# Designing a minibinder for an NlpC/P60 protein

The target is an NlpC/P60 domain-containing protein from Lactobacillaceae.

Target sequence: MKLHTKILLTLVAFFTLSFAGFQDAQASKAADTDVSYSAVYKVAKQNLGKPYVYGATGPSAFDCSGFTSYVYKKAASVTLPRTAQAQYNAGQKVSYKNLQKGDLVFFGWSAASISHVGLYIGNGKMIDAQNRGVITETVKAPWWNYVGSAHVVNFDSDDATDD

Starting binder sequence: MDARYAAVKEKLKDDVTDVRRFEHDGRTLYLVYPKDDEGGGLPNPVPVMGDDEDPMIVAVAEMFDTAELRKLAAQIPPQ

A model of the two together, with the target as the first chain:
Amino acid sequence: MKLHTKILLTLVAFFTLSFAGFQDAQASKAADTDVSYSAVYKVAKQNLGKPYVYGATGPSAFDCSGFTSYVYKKAASVTLPRTAQAQYNAGQKVSYKNLQKGDLVFFGWSAASISHVGLYIGNGKMIDAQNRGVITETVKAPWWNYVGSAHVVNFDSDDATDD
Amino acid sequence: MDARYAAVKEKLKDDVTDVRRFEHDGRTLYLVYPKDDEGGGLPNPVPVMGDDEDPMIVAVAEMFDTAELRKLAAQIPPQ
């Protein structure tokens, strides 16, 4: 019981953002798009090194869900929800073993308490915006509490699955 | 060092080159310096917290803006 209160700092920041925005419409299916994963990865890679700033949505700085939203809007004209929790809820859930490049990976206390999100780029790696800025890092590092993954777009190609 | 600091170091010993303890808003936190990554060296450490009742390590991914993390890390010398 006391264990869970020590992690609430990240959840409190998430909850305040959620209440500032209005969530809508159930959407548990990935969006169709005619862009490739390569286009999504290109936009994500172009933003490596930019700083993390709470509440930022680009182009000069990002928070975690602001980064994923920016990438998908720029590369694929797909509008993701503003918060990591809402992005998790809206995406088609996928297991870790079935992850594809371009899927989102989520971290937090539980499926109901998502505090962080990254863009999966294959080989156990993600690009994410967190305290160190926009970086490439390992999804299953010992300091990340992986909660789940979501498939947010259907790419036109199977290139994300052929490696 | 206290028992929790030793437990954090032991749990991460194969993944990090350094762990530095600090206090922030009445909480004990740790800066962990990752050993390797695929994209090259990371310039800044990962801020994490330990659990009061179990030595669980959890990144506090959104507690600091990047500028705040860099300023903080510069103030905490190697141990």

All structures and binding effects described here are computed, not measured.

Variant 1. Changing binder Met49 to Ser and Ala61 to Asp gives much stronger predicted binding than the starting design, our first reference. Loop residue 61 leaves target Trp144, touches target Tyr52 and Gln130, and hydrogen-bonds to target His116, a plausible partner for a carboxylate. Binder Ser49 only grazes target Trp109, but its contribution cannot be separated. Both changes enter the reference.

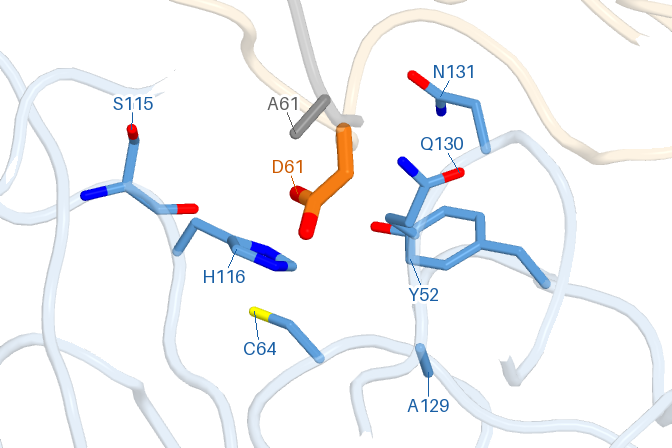
Ala61 to Asp near target Tyr52, His116 and Gln130, with the old side chain gray, the new one orange and target residues blue. These views use one predicted model apiece and draw its polar contacts as dashes; the text follows the consensus of the predictions, so the two can differ.

Variant 2. Val60 to Met with Phe64 to Asn is predicted to be far worse than the reference. In the binder's loop, position 60 loses its light contacts and position 64 its backbone hydrogen bond to target Asn131. Binder Asp61 also loses its bonds to target His116 and Asn131, suggesting a disturbance that spreads along the loop.

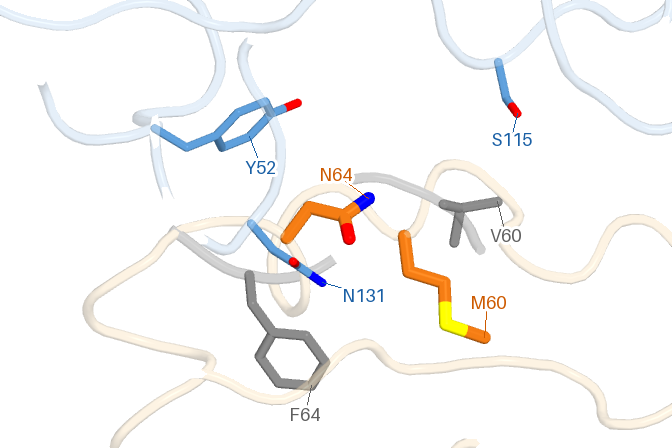
Phe64 to Asn and Val60 to Met near target Tyr52, Ser115 and Asn131.

Variant 3. After Pro34 to Thr and Ala59 to Tyr, predicted binding is much weaker. Binder Pro34, in a strand, and Ala59, in the loop, both rest against target Trp143 in the reference. Tyrosine may crowd this spot, but no reliable bound structure emerges to show it.

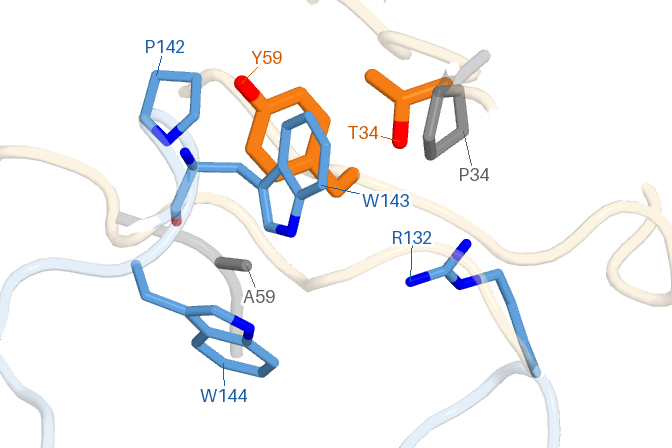
Ala59 to Tyr and Pro34 to Thr, overlaid on the reference pose, near target Trp143 and Trp144.

Variant 4. With Ile57 to Gly, Asp61 to Ser and Asp65 to Ser, the binder's modelled hold is far weaker. Gly57 replaces packing against target Trp143 with a backbone hydrogen bond. Ser61 loses target His116, and Ser65 loses target Val53 and Tyr54. Shortening three loop side chains probably sacrifices too much contact.

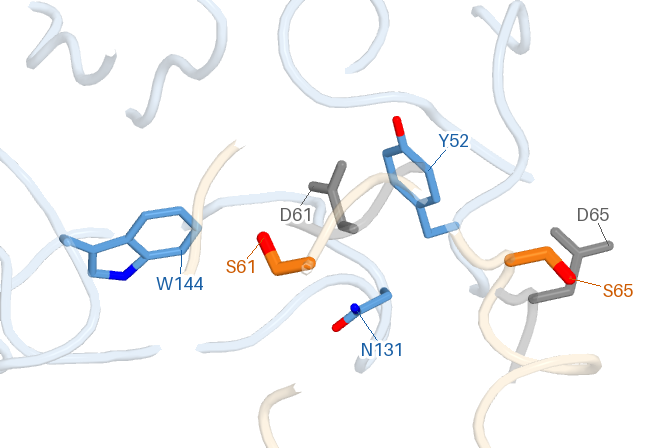
Asp61 to Ser and Asp65 to Ser near target Tyr52 and Asn131, with the old binder overlaid on the new pose.

Variant 5. Leu42 to Trp and Asp61 to Ser shift predicted binding sharply for the worse. Loop residue 42 stays against target Arg132 and gains a hydrogen bond to the backbone of target Gly49. Ser61 again loses target His116, which may outweigh that gain.

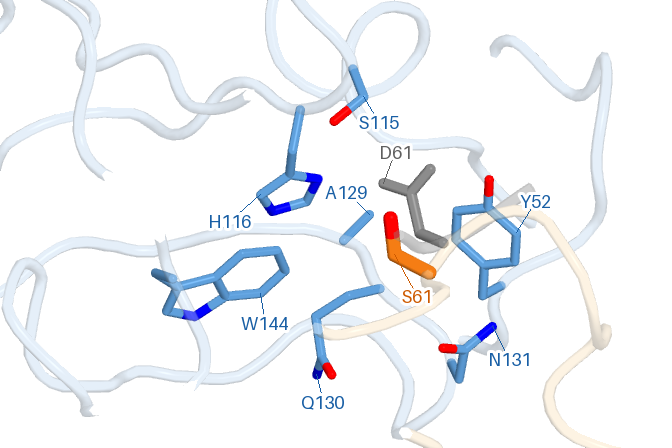
Asp61 to Ser near target His116, Asn131 and Trp144.

Variant 6. The binder bearing Ala59 to Leu and Asp61 to Arg is expected to engage far less tightly than the reference. Its placement is uncertain. Leucine adds bulk where alanine meets target Trp143 and Trp144, and arginine reverses the charge beside target His116; either could interfere.

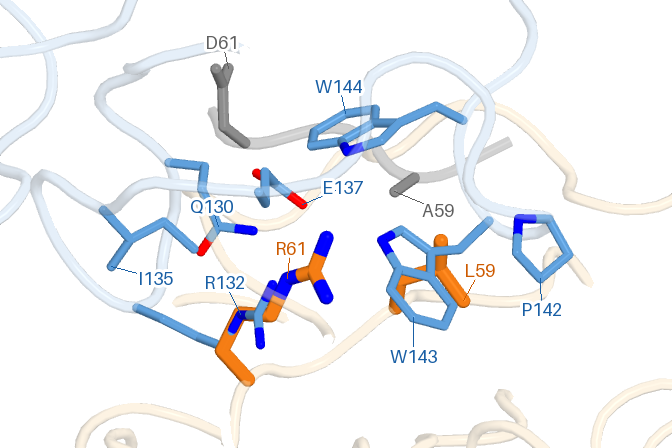
Asp61 to Arg and Ala59 to Leu, overlaid on the reference pose, near target Gln130, Trp143 and Trp144.

Variant 7. Against the reference, Ala59 to Tyr with Asp61 to Phe is predicted to be much the weaker binder. Tyr59 hydrogen-bonds to target Gln130 and Asn131 but loses the backbone bond to target Trp143. Phe61 touches target His116 without aspartate's hydrogen bond. The binder shifts, perhaps to accommodate the rings.

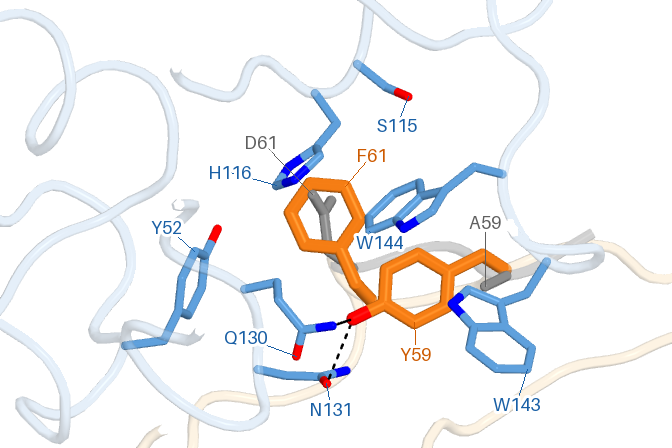
Asp61 to Phe and Ala59 to Tyr near target His116 and Trp143, with the old binder overlaid on the new pose.

Variant 8. Glu38 to Arg with Asn44 to Leu is computed to be better than the reference. Strand residue 44 trades hydrogen bonds to target Gln130 and Arg132 for packing against target Trp143, whose ring plausibly suits leucine. Loop residue 38 touches target Thr136 either way. Both changes are carried forward.

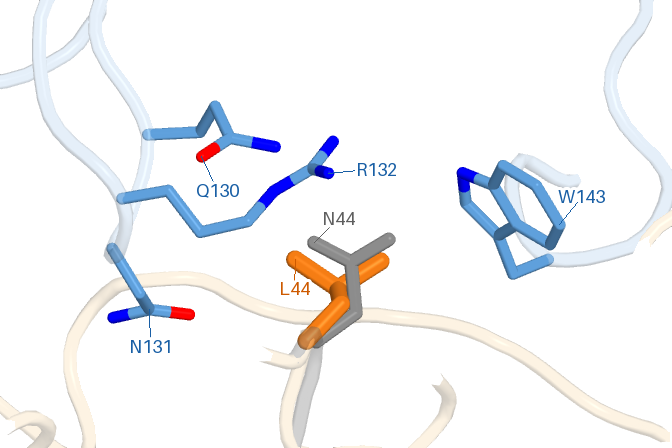
Asn44 to Leu near target Gln130, Arg132 and Trp143.

Variant 9. After Arg38 to Glu, Pro47 to Gly and Asp61 to Ala, predicted binding is about the same. Glu38 only brushes target Thr136, and position 47 has no steady contact before or after. Ala61 loses hydrogen bonds to target Tyr52 and His116 but regains target Trp144 and backbone pairing with target Asn131, which may compensate. The reference stays.

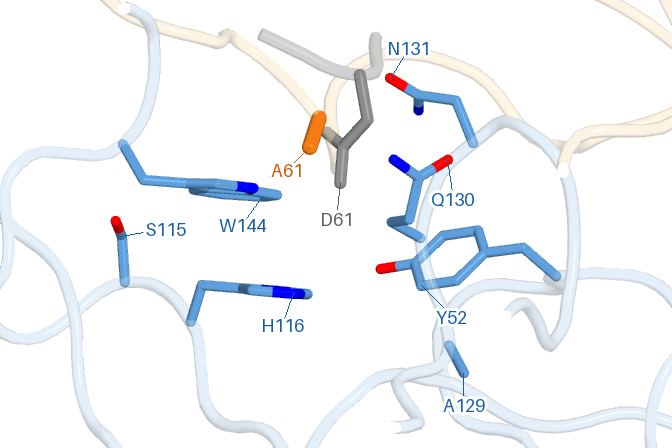
Asp61 to Ala near target His116, Asn131 and Trp144.

Variant 10. With Leu12 to Asn, Leu44 to Phe and Pro45 to Leu, the modelled hold is much weaker. The original residues meet target Pro142, Trp143 and Asn131, respectively. A more polar helix residue or a bulkier strand could spoil that fit, though the new contacts are unresolved.

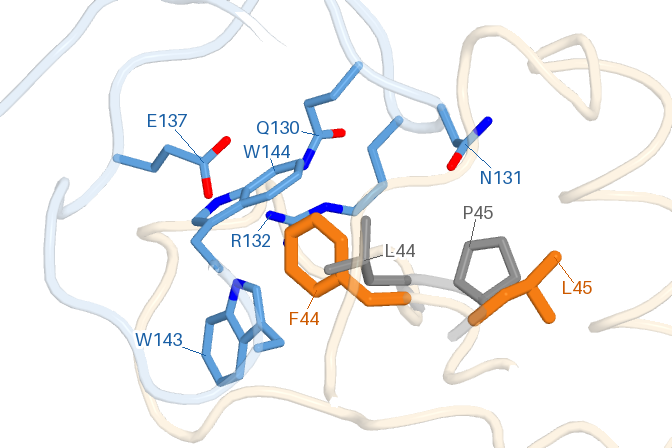
Leu44 to Phe and Pro45 to Leu, overlaid on the reference pose, near target Asn131 and Trp143.

Variant 11. Val58 to Lys and Phe64 to Trp lower predicted binding steeply, leaving no dependable pose. Lysine brings charge where valine nestles against target Gly108, Trp109 and Asn145. Tryptophan might also displace the loop backbone that bonds to target Asn131.

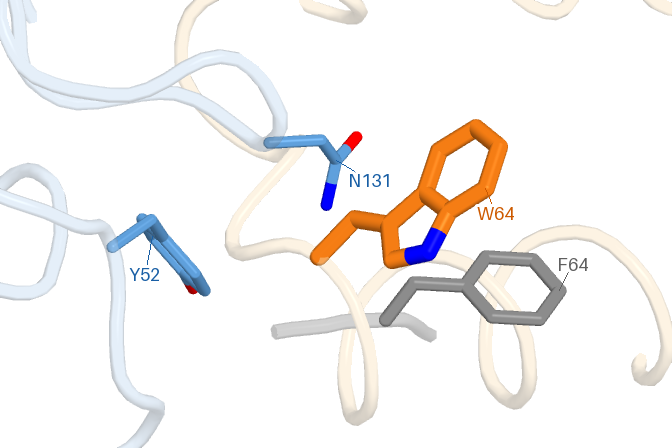
Phe64 to Trp, overlaid on the reference pose, near target Tyr52 and Asn131.

Variant 12. The binder bearing Leu44 to Ser and Asp61 to Leu is expected to engage far less tightly. Its contacts are uncertain, but serine offers target Trp143 little nonpolar surface, and leucine cannot reproduce aspartate's hydrogen bonds to target Tyr52 and His116.

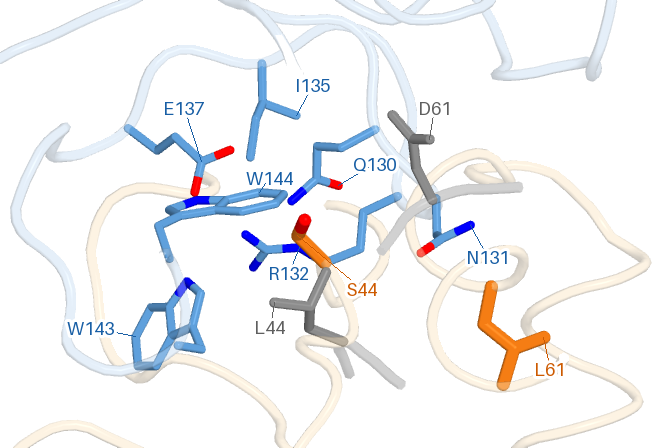
Asp61 to Leu and Leu44 to Ser, overlaid on the reference pose, near target Asn131 and Trp143.

Variant 13. Lys11 to Arg with Ala59 to Phe is predicted to bind much more weakly than the reference, with no settled placement. Helix residue Lys11 only skims target Pro142 and its replacement keeps the charge, so suspicion falls on the added ring beside target Trp143 and Trp144.

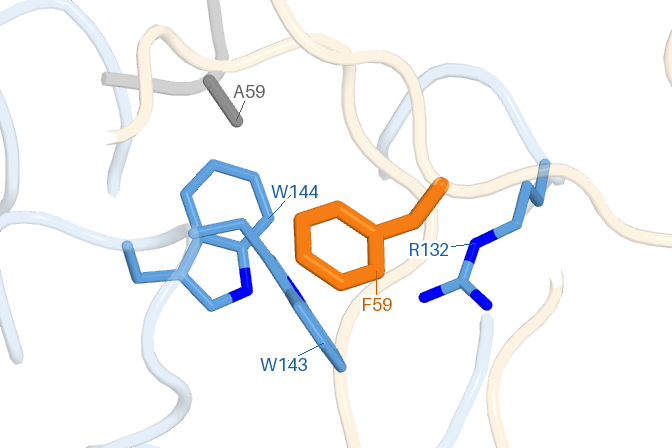
Ala59 to Phe, overlaid on the reference pose, near target Trp143 and Trp144.

Variant 14. Pro34 to Leu with Asp65 to Arg is computed to be far worse. In the reference, Pro34 meets target Trp143, while loop residue Asp65 touches target Val53 and bonds to the backbone of target Tyr54. Long, positive arginine seems a poor substitute, but no trustworthy structure confirms this.

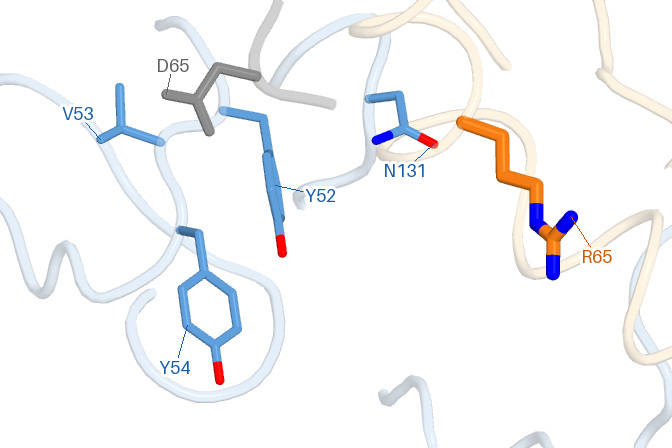
Asp65 to Arg, overlaid on the reference pose, near target Val53 and Tyr54.

Variant 15. After Asp61 to Ala and Glu62 to Leu, predicted binding is weaker. Ala61 loses the hydrogen bonds to target Tyr52 and His116, while loop residue 62 stays against target Tyr54. Since variant 9 tolerates alanine, those lost bonds may not be the whole explanation.

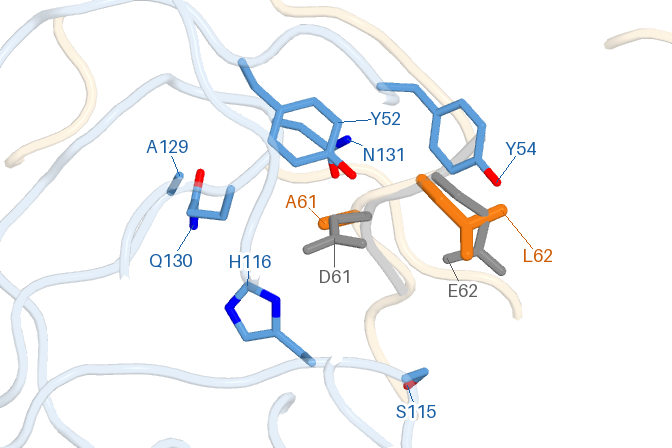
Asp61 to Ala and Glu62 to Leu near target Tyr52, Tyr54 and His116.

Variant 16. With Pro34 to Gln, Pro43 to Glu and Met56 to Trp, the modelled hold is far weaker. The original residues lie against target Trp143, Arg132 (lightly) and Trp109, respectively. Removing prolines may loosen the binder and tryptophan may crowd its loop, but without a reliable pose the cause stays open.

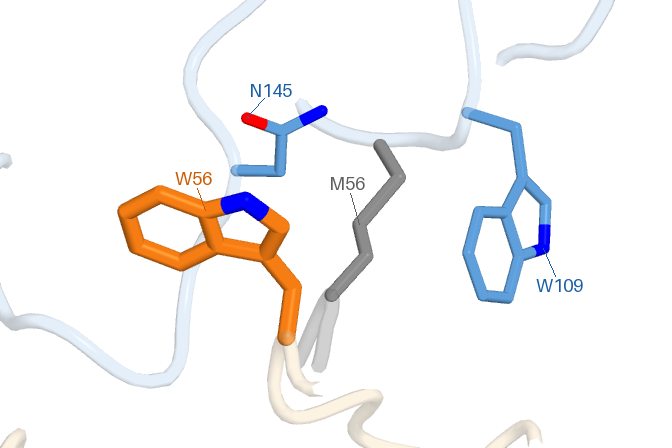
Met56 to Trp, overlaid on the reference pose, near target Trp109 and Asn145.

Variant 17. Leu12 to Trp and Thr66 to Ala, both in helices, greatly reduce predicted binding and leave the placement uncertain. Thr66 hydrogen-bonds to the backbones of target Tyr52, Asn131 and Gly133, and alanine lacks the hydroxyl for this. Extra bulk beside target Pro142 could also contribute.

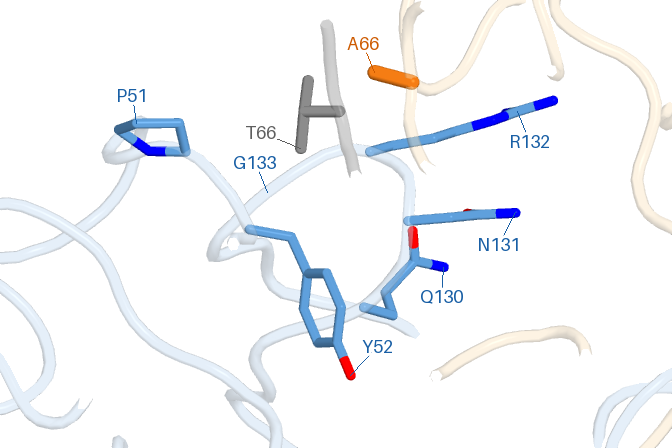
Thr66 to Ala near target Tyr52, Asn131 and Gly133.

Variant 18. The binder bearing Pro45 to Val, Glu62 to Ala and Leu69 to Val is expected to engage more tightly than the reference. Strand residue 45 goes from touching target Asn131 to a backbone hydrogen bond with it, possibly because valine has the amide hydrogen that proline lacks. Ala62 trades packing against target Tyr54 for a backbone bond to target Tyr52, and helix residue 69 keeps target Asn131 but leaves Arg132. Binder Val58 gains a backbone bond to target Asn145, and binder Val60 settles against target Trp143 and Trp144, suggesting a better-seated loop. All three changes are kept.

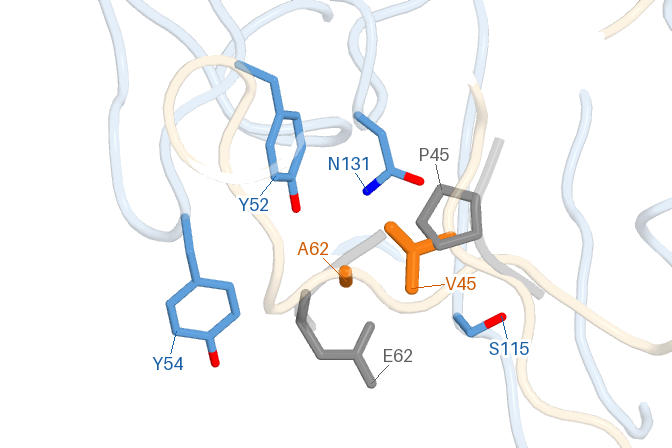
Glu62 to Ala and Pro45 to Val near target Tyr52, Tyr54 and Asn131.

The best design overall is variant 18, which also carries the changes from variants 1 and 8. Its interface is confidently modelled, and its predicted binding is far stronger than the starting design's.

Final binder sequence: MDARYAAVKEKLKDDVTDVRRFEHDGRTLYLVYPKDDRGGGLPLVVPVSGDDEDPMIVAVDAMFDTAEVRKLAAQIPPQ

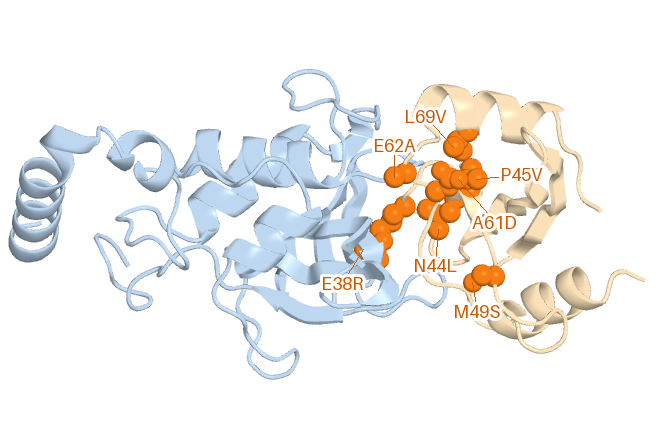
The final complex, with the target pale blue, the binder pale orange and side chains that differ from the start as orange spheres.

The predictions favor nonpolar side chains around target Pro142, Trp143 and Trp144, supplied by binder Leu12, Val32, Pro34, Leu44, Ile57 and Val60, with binder Met56 and Val58 covering target Trp109. They also favor backbone hydrogen bonds from binder positions 45, 58, 59, 61, 62 and 64, and short polar side chains at binder 65 and 66 (Asp and Thr) that reach the target backbone.

At binder position 61, aspartate appears preferred and alanine is sometimes tolerated, although only its backbone bond to target Asn131 stands out in the final model. The predictions argue against enlarging binder Ala59, putting serine or bulky residues at 61, or replacing binder Pro34, Phe64, Asp65 or Thr66. Because every variant combines changes, these single-position preferences remain inferences.